Mutating a minibinder against CueR

The target is the HTH-type transcriptional regulator CueR from Enterobacterales.

Target sequence: MNISDVAKKTGLTSKAIRFYEEKGLVTPPLRTGNGYRSYSAKQLDELTLLRQARQVGFNLDECREMVSLFNSPQRHSSEVKTRTLSKVAEIEGHITKLQLMRQNLLDLAASCPGDDGADCPIIDHLAGCCHSAKSR

Starting binder sequence: SSSDEIKQLFLIAQLFYFMEVLQPIIFGGDDDDDYTSEAEELWDEIQKALKNDASPEEFKALIKKARKLIKKVKS

Computed backbone of the complex, before any changes:
Amino acid sequence: MNISDVAKKTGLTSKAIRFYEEKGLVTPPLRTGNGYRSYSAKQLDELTLLRQARQVGFNLDECREMVSLFNSPQRHSSEVKTRTLSKVAEIEGHITKLQLMRQNLLDLAASCPGDDGADCPIIDHLAGCCHSAKSR
Amino acid sequence: SSSDEIKQLFLIAQLFYFMEVLQPIIFGGDDDDDYTSEAEELWDEIQKALKNDASPEEFKALIKKARKLIKKVKS
């Protein structure tokens, strides 16, 4: 299977596949007599895992660990579950921060008089100006 | 302070936006796109900075880097 066929099957670009090989995230392909990369079913599975893990927010170092676990099935499910739950906890932390931002924007909107006043507290906040420090 | 916390949250929201903008360059882009490796590295840097609660200065630097990359891709 050539790199173009693998790219089509995995939904990766050929440049992304070469990048993952360079970073040591996939088992290096064999070379044909013409020097072209030849991919096995194992490498297709590694690249499919990489695509999916990257899409859900695993960084490259985390992806390297996941591919290592995939290639060592004896302790696969327990360690994969642990790393997945750690990523969930990380994402939940980010959701909390974004919800706090959302609430702060709602509070700013509520502080706008809703009349024809010229001031815009939302614009002042986004520009980095804080006009009220006393409403704690 | 709550002003500093809000500014930090704004930087984080911008980084999440740029991760969404970088995704098509990495996964859905044309094979003719020369920026796939640079986008992958930047995306990894952003993911690590968010995971490790990096400084506001580091977040600002990554935002600038993302803007420059997006401008190059669109030019």
């Amino acid at each position: 299977m050539n790199i173009s066929d693998v790219a089509k099957k995995t939904g990766l670009t050929s440049k992304a596949i070469r990048f993952y090989e360079e970073k040591g995230l996939v088992t290096p392909p064999l070379r044909t007599g013409n020097g072209y990369r030849s991919y096995s079913a194992k490498q297709l599975d590694e690249l499919t895992l990489l695509r999916q893990a990257r899409q859900v927010g695993f960084n490259l170092d985390e992806c390297r660990e996941m591919v290592s676990l995939f290639n060592s099935p004896q302790r696969h499910s327990s360690e994969v579950k642990t790393r997945t739950l750690s990523k969930v906890a990380e994402i939940e932390g980010h959701i909390t921060k974004l919800q706090l931002m959302r609430q702060n924007l709602l509070d700013l909107a509520a502080s706008c008089p809703g009349d024809d006043g010229a001031d815009c507290p939302i614009i002042d906040h986004l520009a980095g100006c804080c006009h009220s420090a006393k409403s704690r | 302070s709550s002003s500093d916390e809000i500014k930090q949250l704004f930087l984080i929201a911008q980084l999440f936006y740029f991760m969404e903008v970088l995704q098509p360059i990495i996964f859905g882009g044309d094979d003719d796109d020369d920026y796939t490796s640079e986008a992958e590295e930047l995306w990894d840097e952003i993911q690590k900075a968010l995971k490790n609660d990096a400084s506001p200065e580091e977040f600002k630097a990554l935002i600038k880097k993302a803007r420059k990359l997006i401008k190059k891709v669109k030019s």

All structures here are computer models, and the effects on binding are predictions that no experiment has checked.

1. What does L50V, in the binder's second helix, do to the starting design, which is the first baseline? The predicted effect is neutral. Leu50 only grazes target His94, whereas Val50 sits against it, and binder Phe10 picks up target Leu105. These added contacts bring no clear advantage, so Leu50 stays.

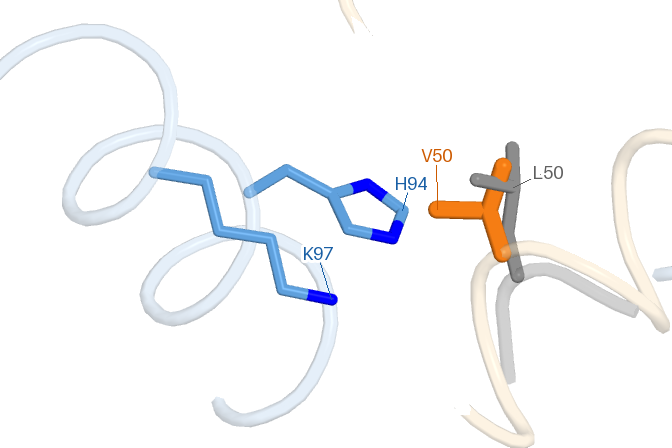
L50V near target His94 and Lys97, with the old side chain in gray, the new one in orange and target residues in blue. Only one of the repeated predictions is pictured each time, with dashes for its possible hydrogen bonds; some don't hold up in repeat predictions, and the text doesn't count them.

2. How does T36V, also in the second helix, compare with the baseline? It ranks better and is carried forward. Thr36 and Val36 both rest against target Lys15 and Ala16. Valine keeps threonine's shape but has a methyl in place of the hydroxyl, which probably suits the nonpolar surface of an alanine and a lysine's carbon chain.

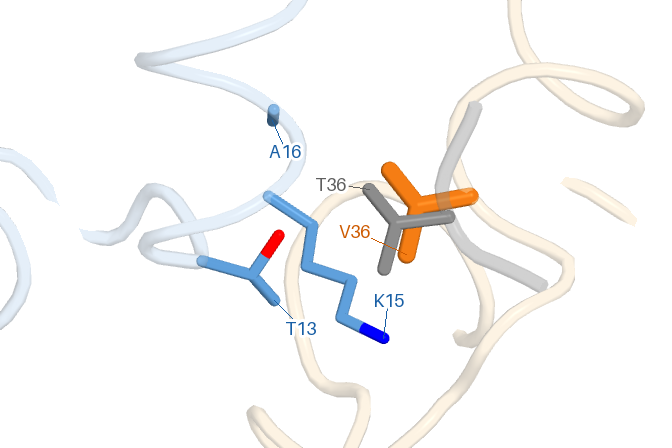
T36V with target Thr13, Lys15 and Ala16.

3. What follows from K7D, a charge reversal in the first helix? The mutant ranks about level with the baseline and is not kept. Lys7 brushes target Gly128 and Cys129, and Asp7 brushes only Cys129. With so little contact, the charge here seems to matter little.

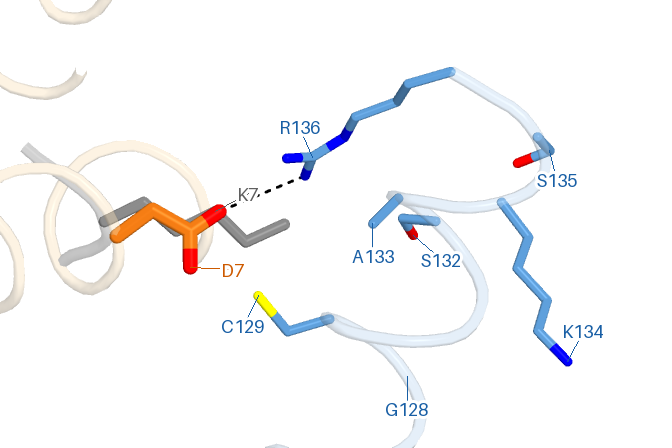
K7D beside target Gly128, Cys129 and Ser132 through Arg136.

4. How do I6K and M19R in the first helix fare together with W43Q in the second? The predicted effect is positive, and all three join the baseline. Met19 has no lasting contact with the target, but Arg19 hydrogen bonds to target His94. Lys6 keeps Ile6's contact with target Asn104 while losing His125, and Gln43 only skims target Arg54, where Trp43 lay against it. Binder Gln23 gains a hydrogen bond to the backbone of target Gln55, and the backbone of binder Glu40 gains one to Arg54, while binder Gln47 loses its bond to the backbone of target Gly57. The new polar links may outweigh the lost packing, though no single mutation can be credited.

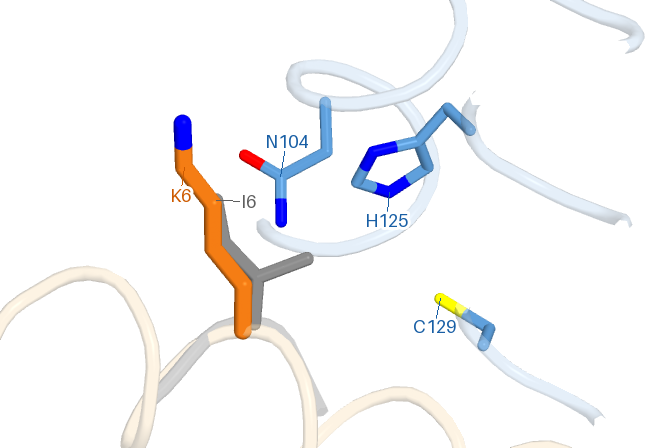
I6K with target Asn104, His125 and Cys129.

5. What happens when L50V is made on this baseline? It ranks worse, so Leu50 remains. As before, valine turns a glancing contact with target His94 into a closer one, which does not explain the drop. The same mutation can evidently fare differently once other positions have changed.

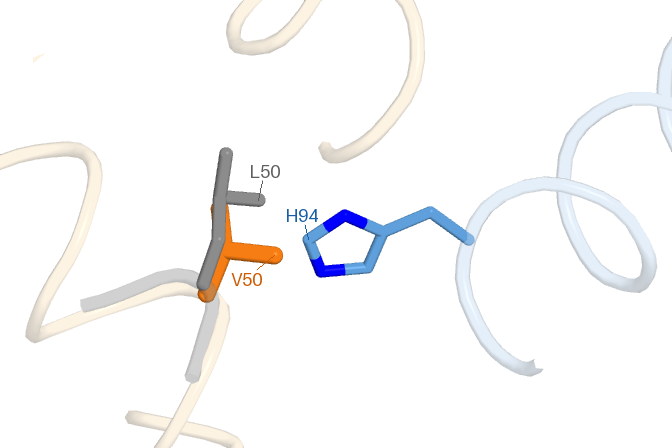
L50V next to target His94.

6. What comes of R19Y and I26L in the first helix, combined with D32W in the loop? The mutant ranks far worse and is dropped. Tyr19 hydrogen bonds to the backbone of target Arg54, replacing Arg19's bond to target His94. Leu26, like Ile26, hardly reaches target Thr13. Trp32 loses Asp32's backbone bond to target Lys15 and finds no stable partner. Binder Gln23 and Asp31 also lose their bonds to the backbones of target Gln55 and Ser14, although binder Gln47 gains bonds to those of Gly57 and Phe58. A loosened loop and the lost His94 link are both plausible causes.

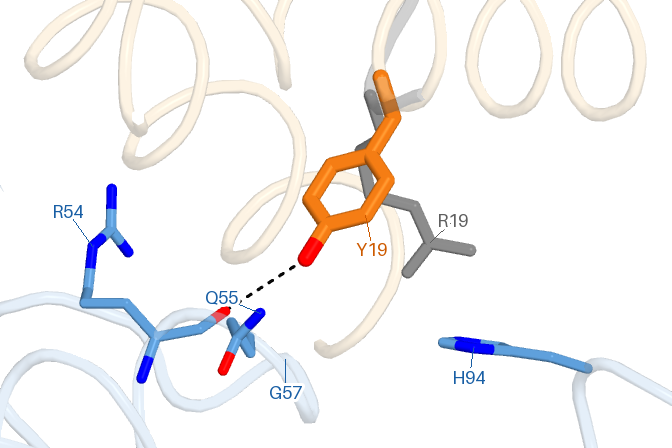
R19Y with target Arg54, Gln55, Gly57 and His94.

7. Where does A13V in the first helix, paired with D33N in the loop, place the design? It ranks better, and the pair enters the baseline. Ala13 scarcely meets target Met101, while the larger Val13 nestles against both Leu98 and Met101. Asn33 keeps Asp33's backbone hydrogen bond to target Lys15. Binder Leu9 gains contact with Met101, Phe16 with target Lys97, and Asp31 a backbone bond to Lys15, while binder Asp53 loses its salt bridge to Lys97. Better filling of a hydrophobic patch is a reasonable explanation, but valine is never tested alone.

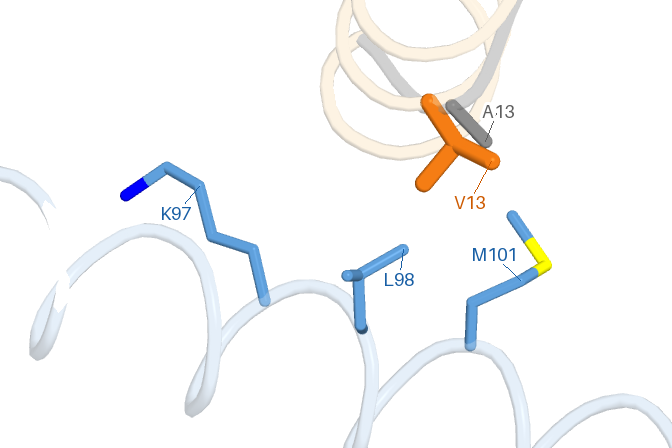
A13V with target Lys97, Leu98 and Met101.

8. What is the effect of E40Q in the second helix? The prediction is negative, and Glu40 stays. Both side chains lie against target Phe19 and Tyr20 and hydrogen bond to Tyr20. Glutamate also forms a salt bridge with target Arg54, whereas neutral Gln40 bonds to that arginine only through its backbone. Since the shapes are so alike, the missing charge is the likely cause.

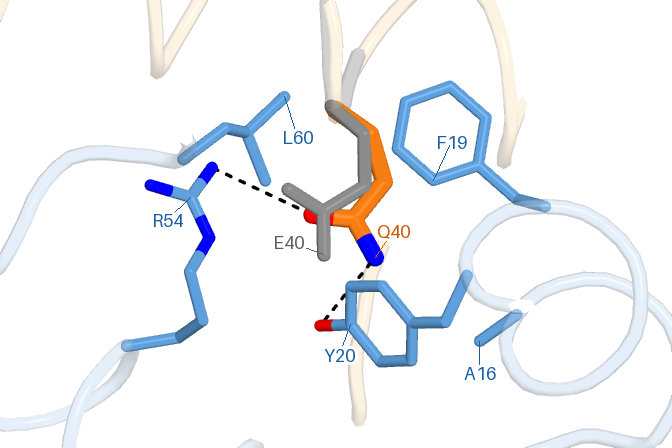
E40Q among target Ala16, Phe19, Tyr20, Arg54 and Leu60.

9. How does a mutant with F10A and V13F in the first helix and Q47M in the second rank? Far worse than the baseline, which stands. Ala10 retains little of Phe10's contact with target Met101, and Phe13 meets Met101 but loses Val13's contact with target Leu98. Met47 still touches target Gly57, yet gives up Gln47's hydrogen bond to Arg54 and its contact with Asn59. Binder Arg19 switches from target His94 to the Gln55 backbone, binder Leu9 and Phe16 lose contacts, and binder Asp53 regains its salt bridge. Disturbed hydrophobic packing and the lost polar bonds may both contribute.

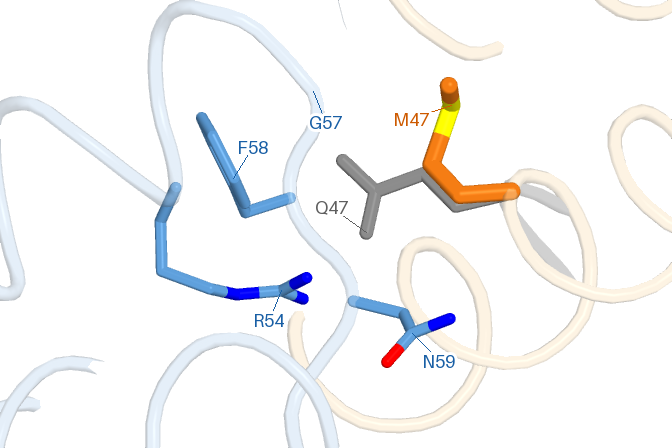
Q47M with target Arg54, Gly57, Phe58 and Asn59.

10. What results from D31N in the loop plus E40W in the second helix? The predicted effect is strongly negative, and neither is kept. Asp31 hydrogen bonds to the backbone of target Ser14 and, through its own backbone, to Lys15; Asn31 holds neither. Trp40 spreads over target Phe19, Tyr20, Arg54 and Leu60, but lacks Glu40's bond to Tyr20 and salt bridge to Arg54. Binder Gln43 and Asp44 now engage Arg54, while binder Arg19 and Gln23 lose their hydrogen bonds. The wider packing apparently cannot make up for the polar contacts lost in this pair.

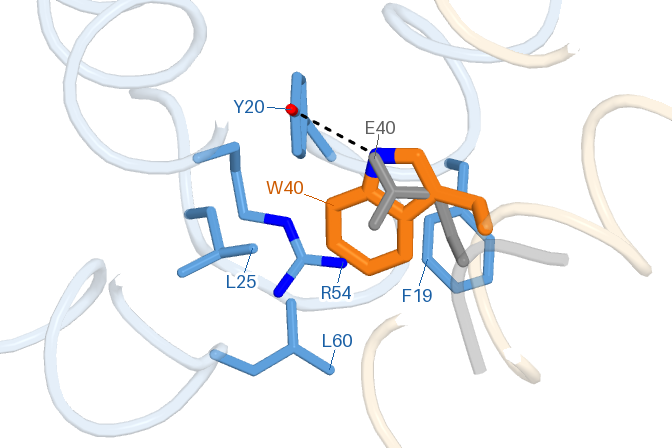
E40W among target Phe19, Tyr20, Leu25, Arg54 and Leu60.

11. Does D32E, in the loop, shift the ranking? Not appreciably, so the baseline keeps Asp32. In this baseline the aspartate makes only faint contact with target Lys15, and so does glutamate. The charge is preserved, and the extra length finds nothing new.

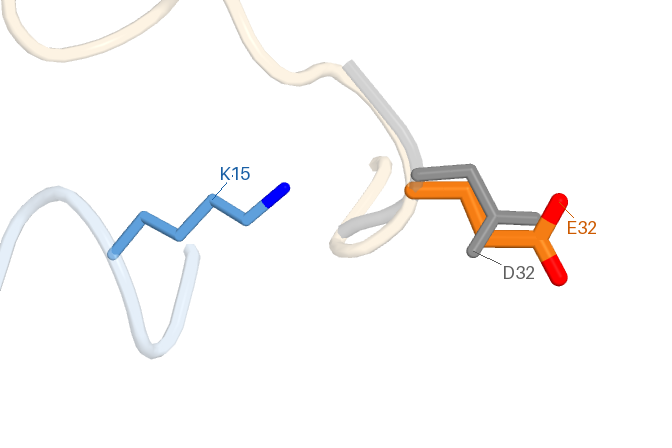
D32E near target Lys15.

12. How does D44Q, in the second helix, turn out? It ranks far worse and is set aside. Gln44 preserves Asp44's contact with target Leu60 and the hydrogen bond to its backbone, and adds a bond to target Asp61. Binder Gln43 and Gln47 gain hydrogen bonds too. However, binder Lys48 no longer lies against target Asn59 and Asp61, and binder Gln23 loses its bond to target Gln55. The site may need a short, negatively charged side chain, perhaps because target Arg54 is nearby.

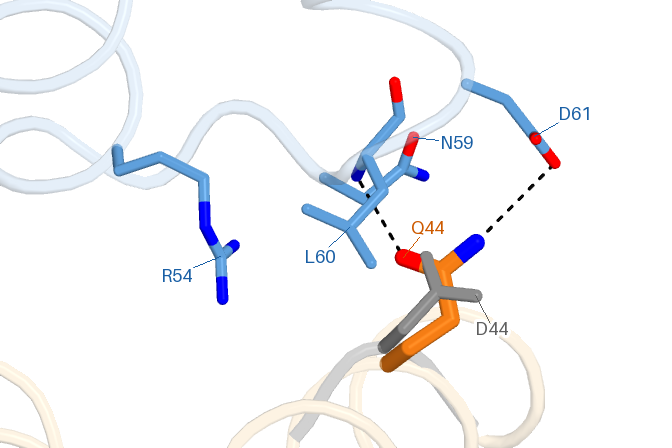
D44Q with target Arg54, Asn59, Leu60 and Asp61.

13. What does K51Y do, toward the end of the second helix? Its predicted effect is strongly negative, so Lys51 is retained. Lysine forms a salt bridge with target Glu62 and lies against Glu90, while tyrosine settles on no target residue. Binder Leu9 and Phe10 also come away from target Met101, and Leu9 from Lys97. A positive charge between these glutamates probably helps seat the whole binder.

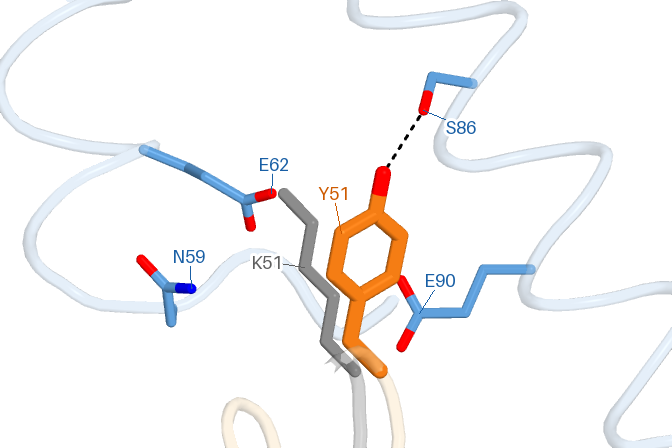
K51Y with target Asn59, Glu62, Ser86 and Glu90.

14. How do F27A in the first helix and D44V in the second perform together? The mutant ranks far worse and is discarded. In the baseline, Phe27 fits against target Leu12, Arg51, Arg54 and Gln55, and Asp44 bonds to the backbone of target Leu60. The mutant cannot be placed reliably on the target, so its contacts are unknown. Alanine lacks the ring and valine cannot make a side-chain hydrogen bond; either loss could be responsible.

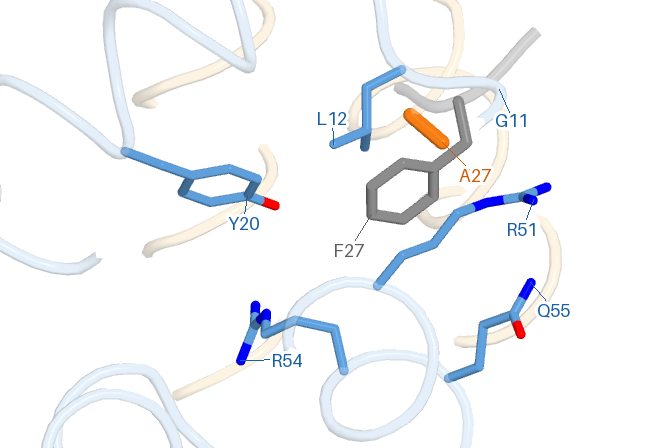
F27A with target Gly11, Leu12, Tyr20, Arg51, Arg54 and Gln55.

15. What about Q23V and F27Y in the first helix, with D30N in the loop? This combination ranks worse and is not adopted. Val23 loses Gln23's hydrogen bond to the backbone of target Gln55. Tyr27 keeps Phe27's contacts with target Leu12 and Arg51 and bonds to target Tyr20, but leaves Arg54 and Gln55. Asn30 loses Asp30's slight contact with target Thr13. The weakened hold around Gln55 may cost more than the new hydroxyl supplies.

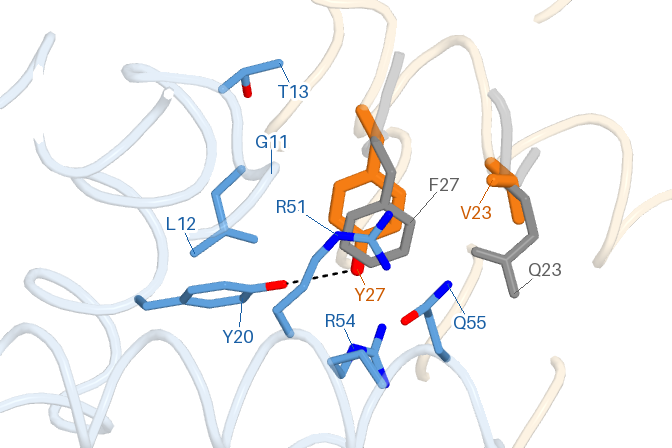
F27Y and Q23V with target Gly11, Leu12, Thr13, Tyr20, Arg51, Arg54 and Gln55.

16. What is predicted for I26V in the first helix alongside D32N in the loop? The effect is negative, and the baseline is unchanged. Ile26 grazes target Thr13, and Val26 grazes Thr13, Ala16 and Tyr20. Asn32, like Asp32, is only marginally in touch with target Lys15. These faint contacts do not account for the result, although losing a negative charge near Lys15 might play a part.

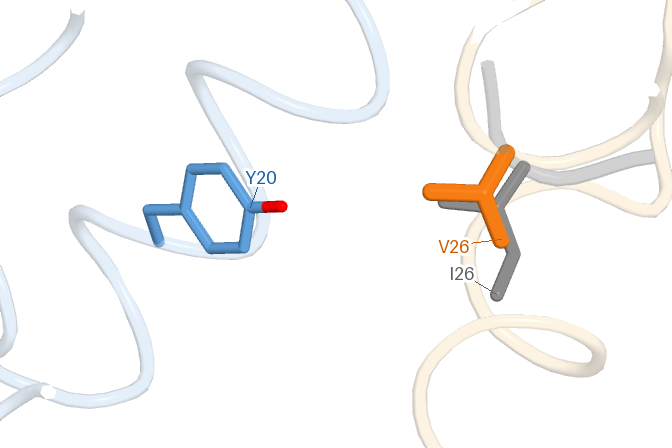
I26V near target Tyr20.

17. Where do I26Y in the first helix and D44N in the second leave the design? It ranks far worse, and both are rejected. Ile26 had slight contact with target Thr13 and Asp44 bonded to the target Leu60 backbone, but the mutant has no dependable modeled position on the target. Tyrosine may crowd the interface, or asparagine may lack a needed charge; the pair cannot separate these possibilities.

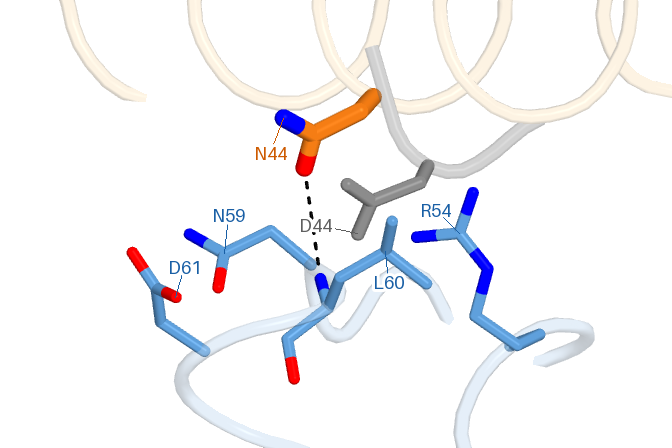
D44N with target Arg54, Asn59, Leu60 and Asp61.

18. How does D44W fare by itself? The predicted effect is strongly negative, so Asp44 stays. Trp44 lies across target Lys23, Leu60 and Asp61 and hydrogen bonds to Asp61, but loses aspartate's bond to the Leu60 backbone. Binder Gln43 gains a bond to target Arg54, while binder Gln23 and Phe27 lose target Gln55, and binder Lys48 loses Asn59. Every replacement tried here removes the negative charge and appears in a much poorer mutant, suggesting that the charge counts for more than added surface.

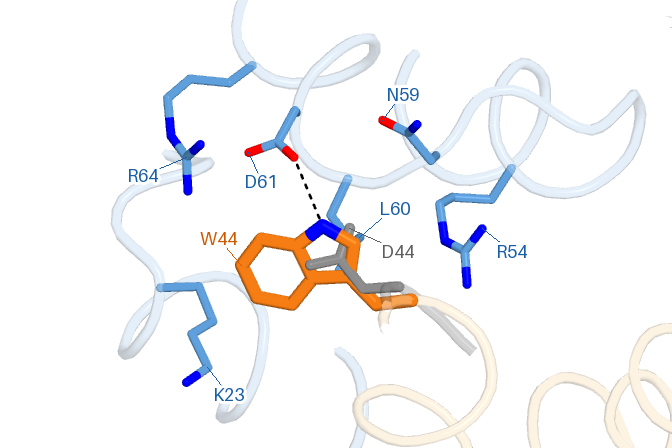
D44W with target Lys23, Arg54, Asn59, Leu60, Asp61 and Arg64.

19. What do K6Y in the first helix and Q47S in the second produce? The mutant ranks far worse and is not kept. Lys6 by now only brushes target Asn104, whereas Tyr6 rests on Asn104 and His125 and hydrogen bonds to the histidine. Ser47 keeps Gln47's contact with target Asn59 but loses Gly57 and the bond to Arg54. Binder Phe16, Arg19 and Lys48 also lose contacts, with target Lys97, His94 and Asp61 respectively. Serine is probably too short for glutamine's role, though tyrosine may share the blame.

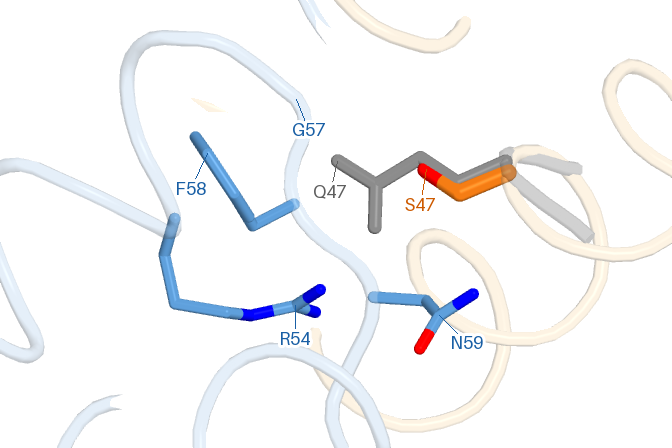
Q47S with target Arg54, Gly57, Phe58 and Asn59.

The best design overall is mutant 7, which carries I6K, A13V, M19R, D33N, T36V and W43Q. It ranks far better than the start, and its interface is predicted with confidence.

Final binder sequence: SSSDEKKQLFLIVQLFYFREVLQPIIFGGDDDNDYVSEAEELQDEIQKALKNDASPEEFKALIKKARKLIKKVKS

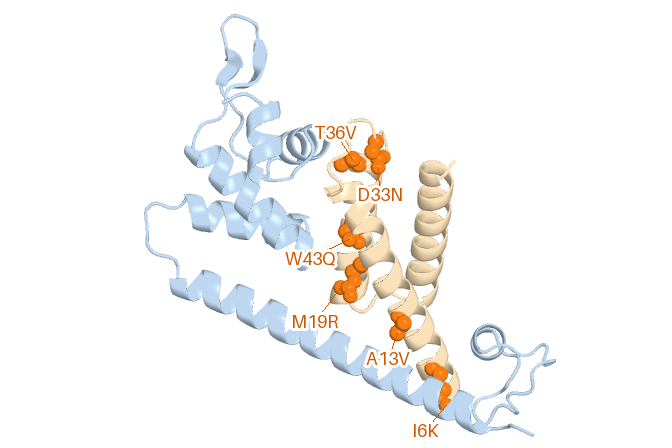
The final complex, with the target in pale blue, the binder in pale orange and side chains that differ from the start as orange spheres.

What, then, does CueR want from a binder? The predictions favor a hydrophobic face on the first helix, with binder Leu9, Phe10, Ile12, Val13 and Phe16 covering the target's stretch from His94 to Met101. Further along, binder Arg19 and Gln23 supply hydrogen bonds to target His94 and Gln55, and the Phe27 ring fits among target Leu12, Arg51, Arg54 and Gln55. Around target Ser14, Lys15 and Ala16, the favored arrangement is a loop with Asp31, Asn33 and Asp34, followed by a small nonpolar Val36.

On the second helix, the predictions favor matched charges: binder Glu40 for target Arg54, Glu41 for Lys23, Lys48 for Asp61 and Lys51 for Glu62. They also favor a short, acidic Asp44 at the target Leu60 backbone and a Gln47 long and polar enough to bond to Arg54. Single mutations support binder positions 36, 40, 44 and 51 most directly; the rest are inferred from combined mutants or modeled contacts. The changes to avoid are neutralizing Glu40 or Asp44, replacing Lys51 with an aromatic ring, and trading these polar anchors for bulk, even when the new side chain touches more of the target.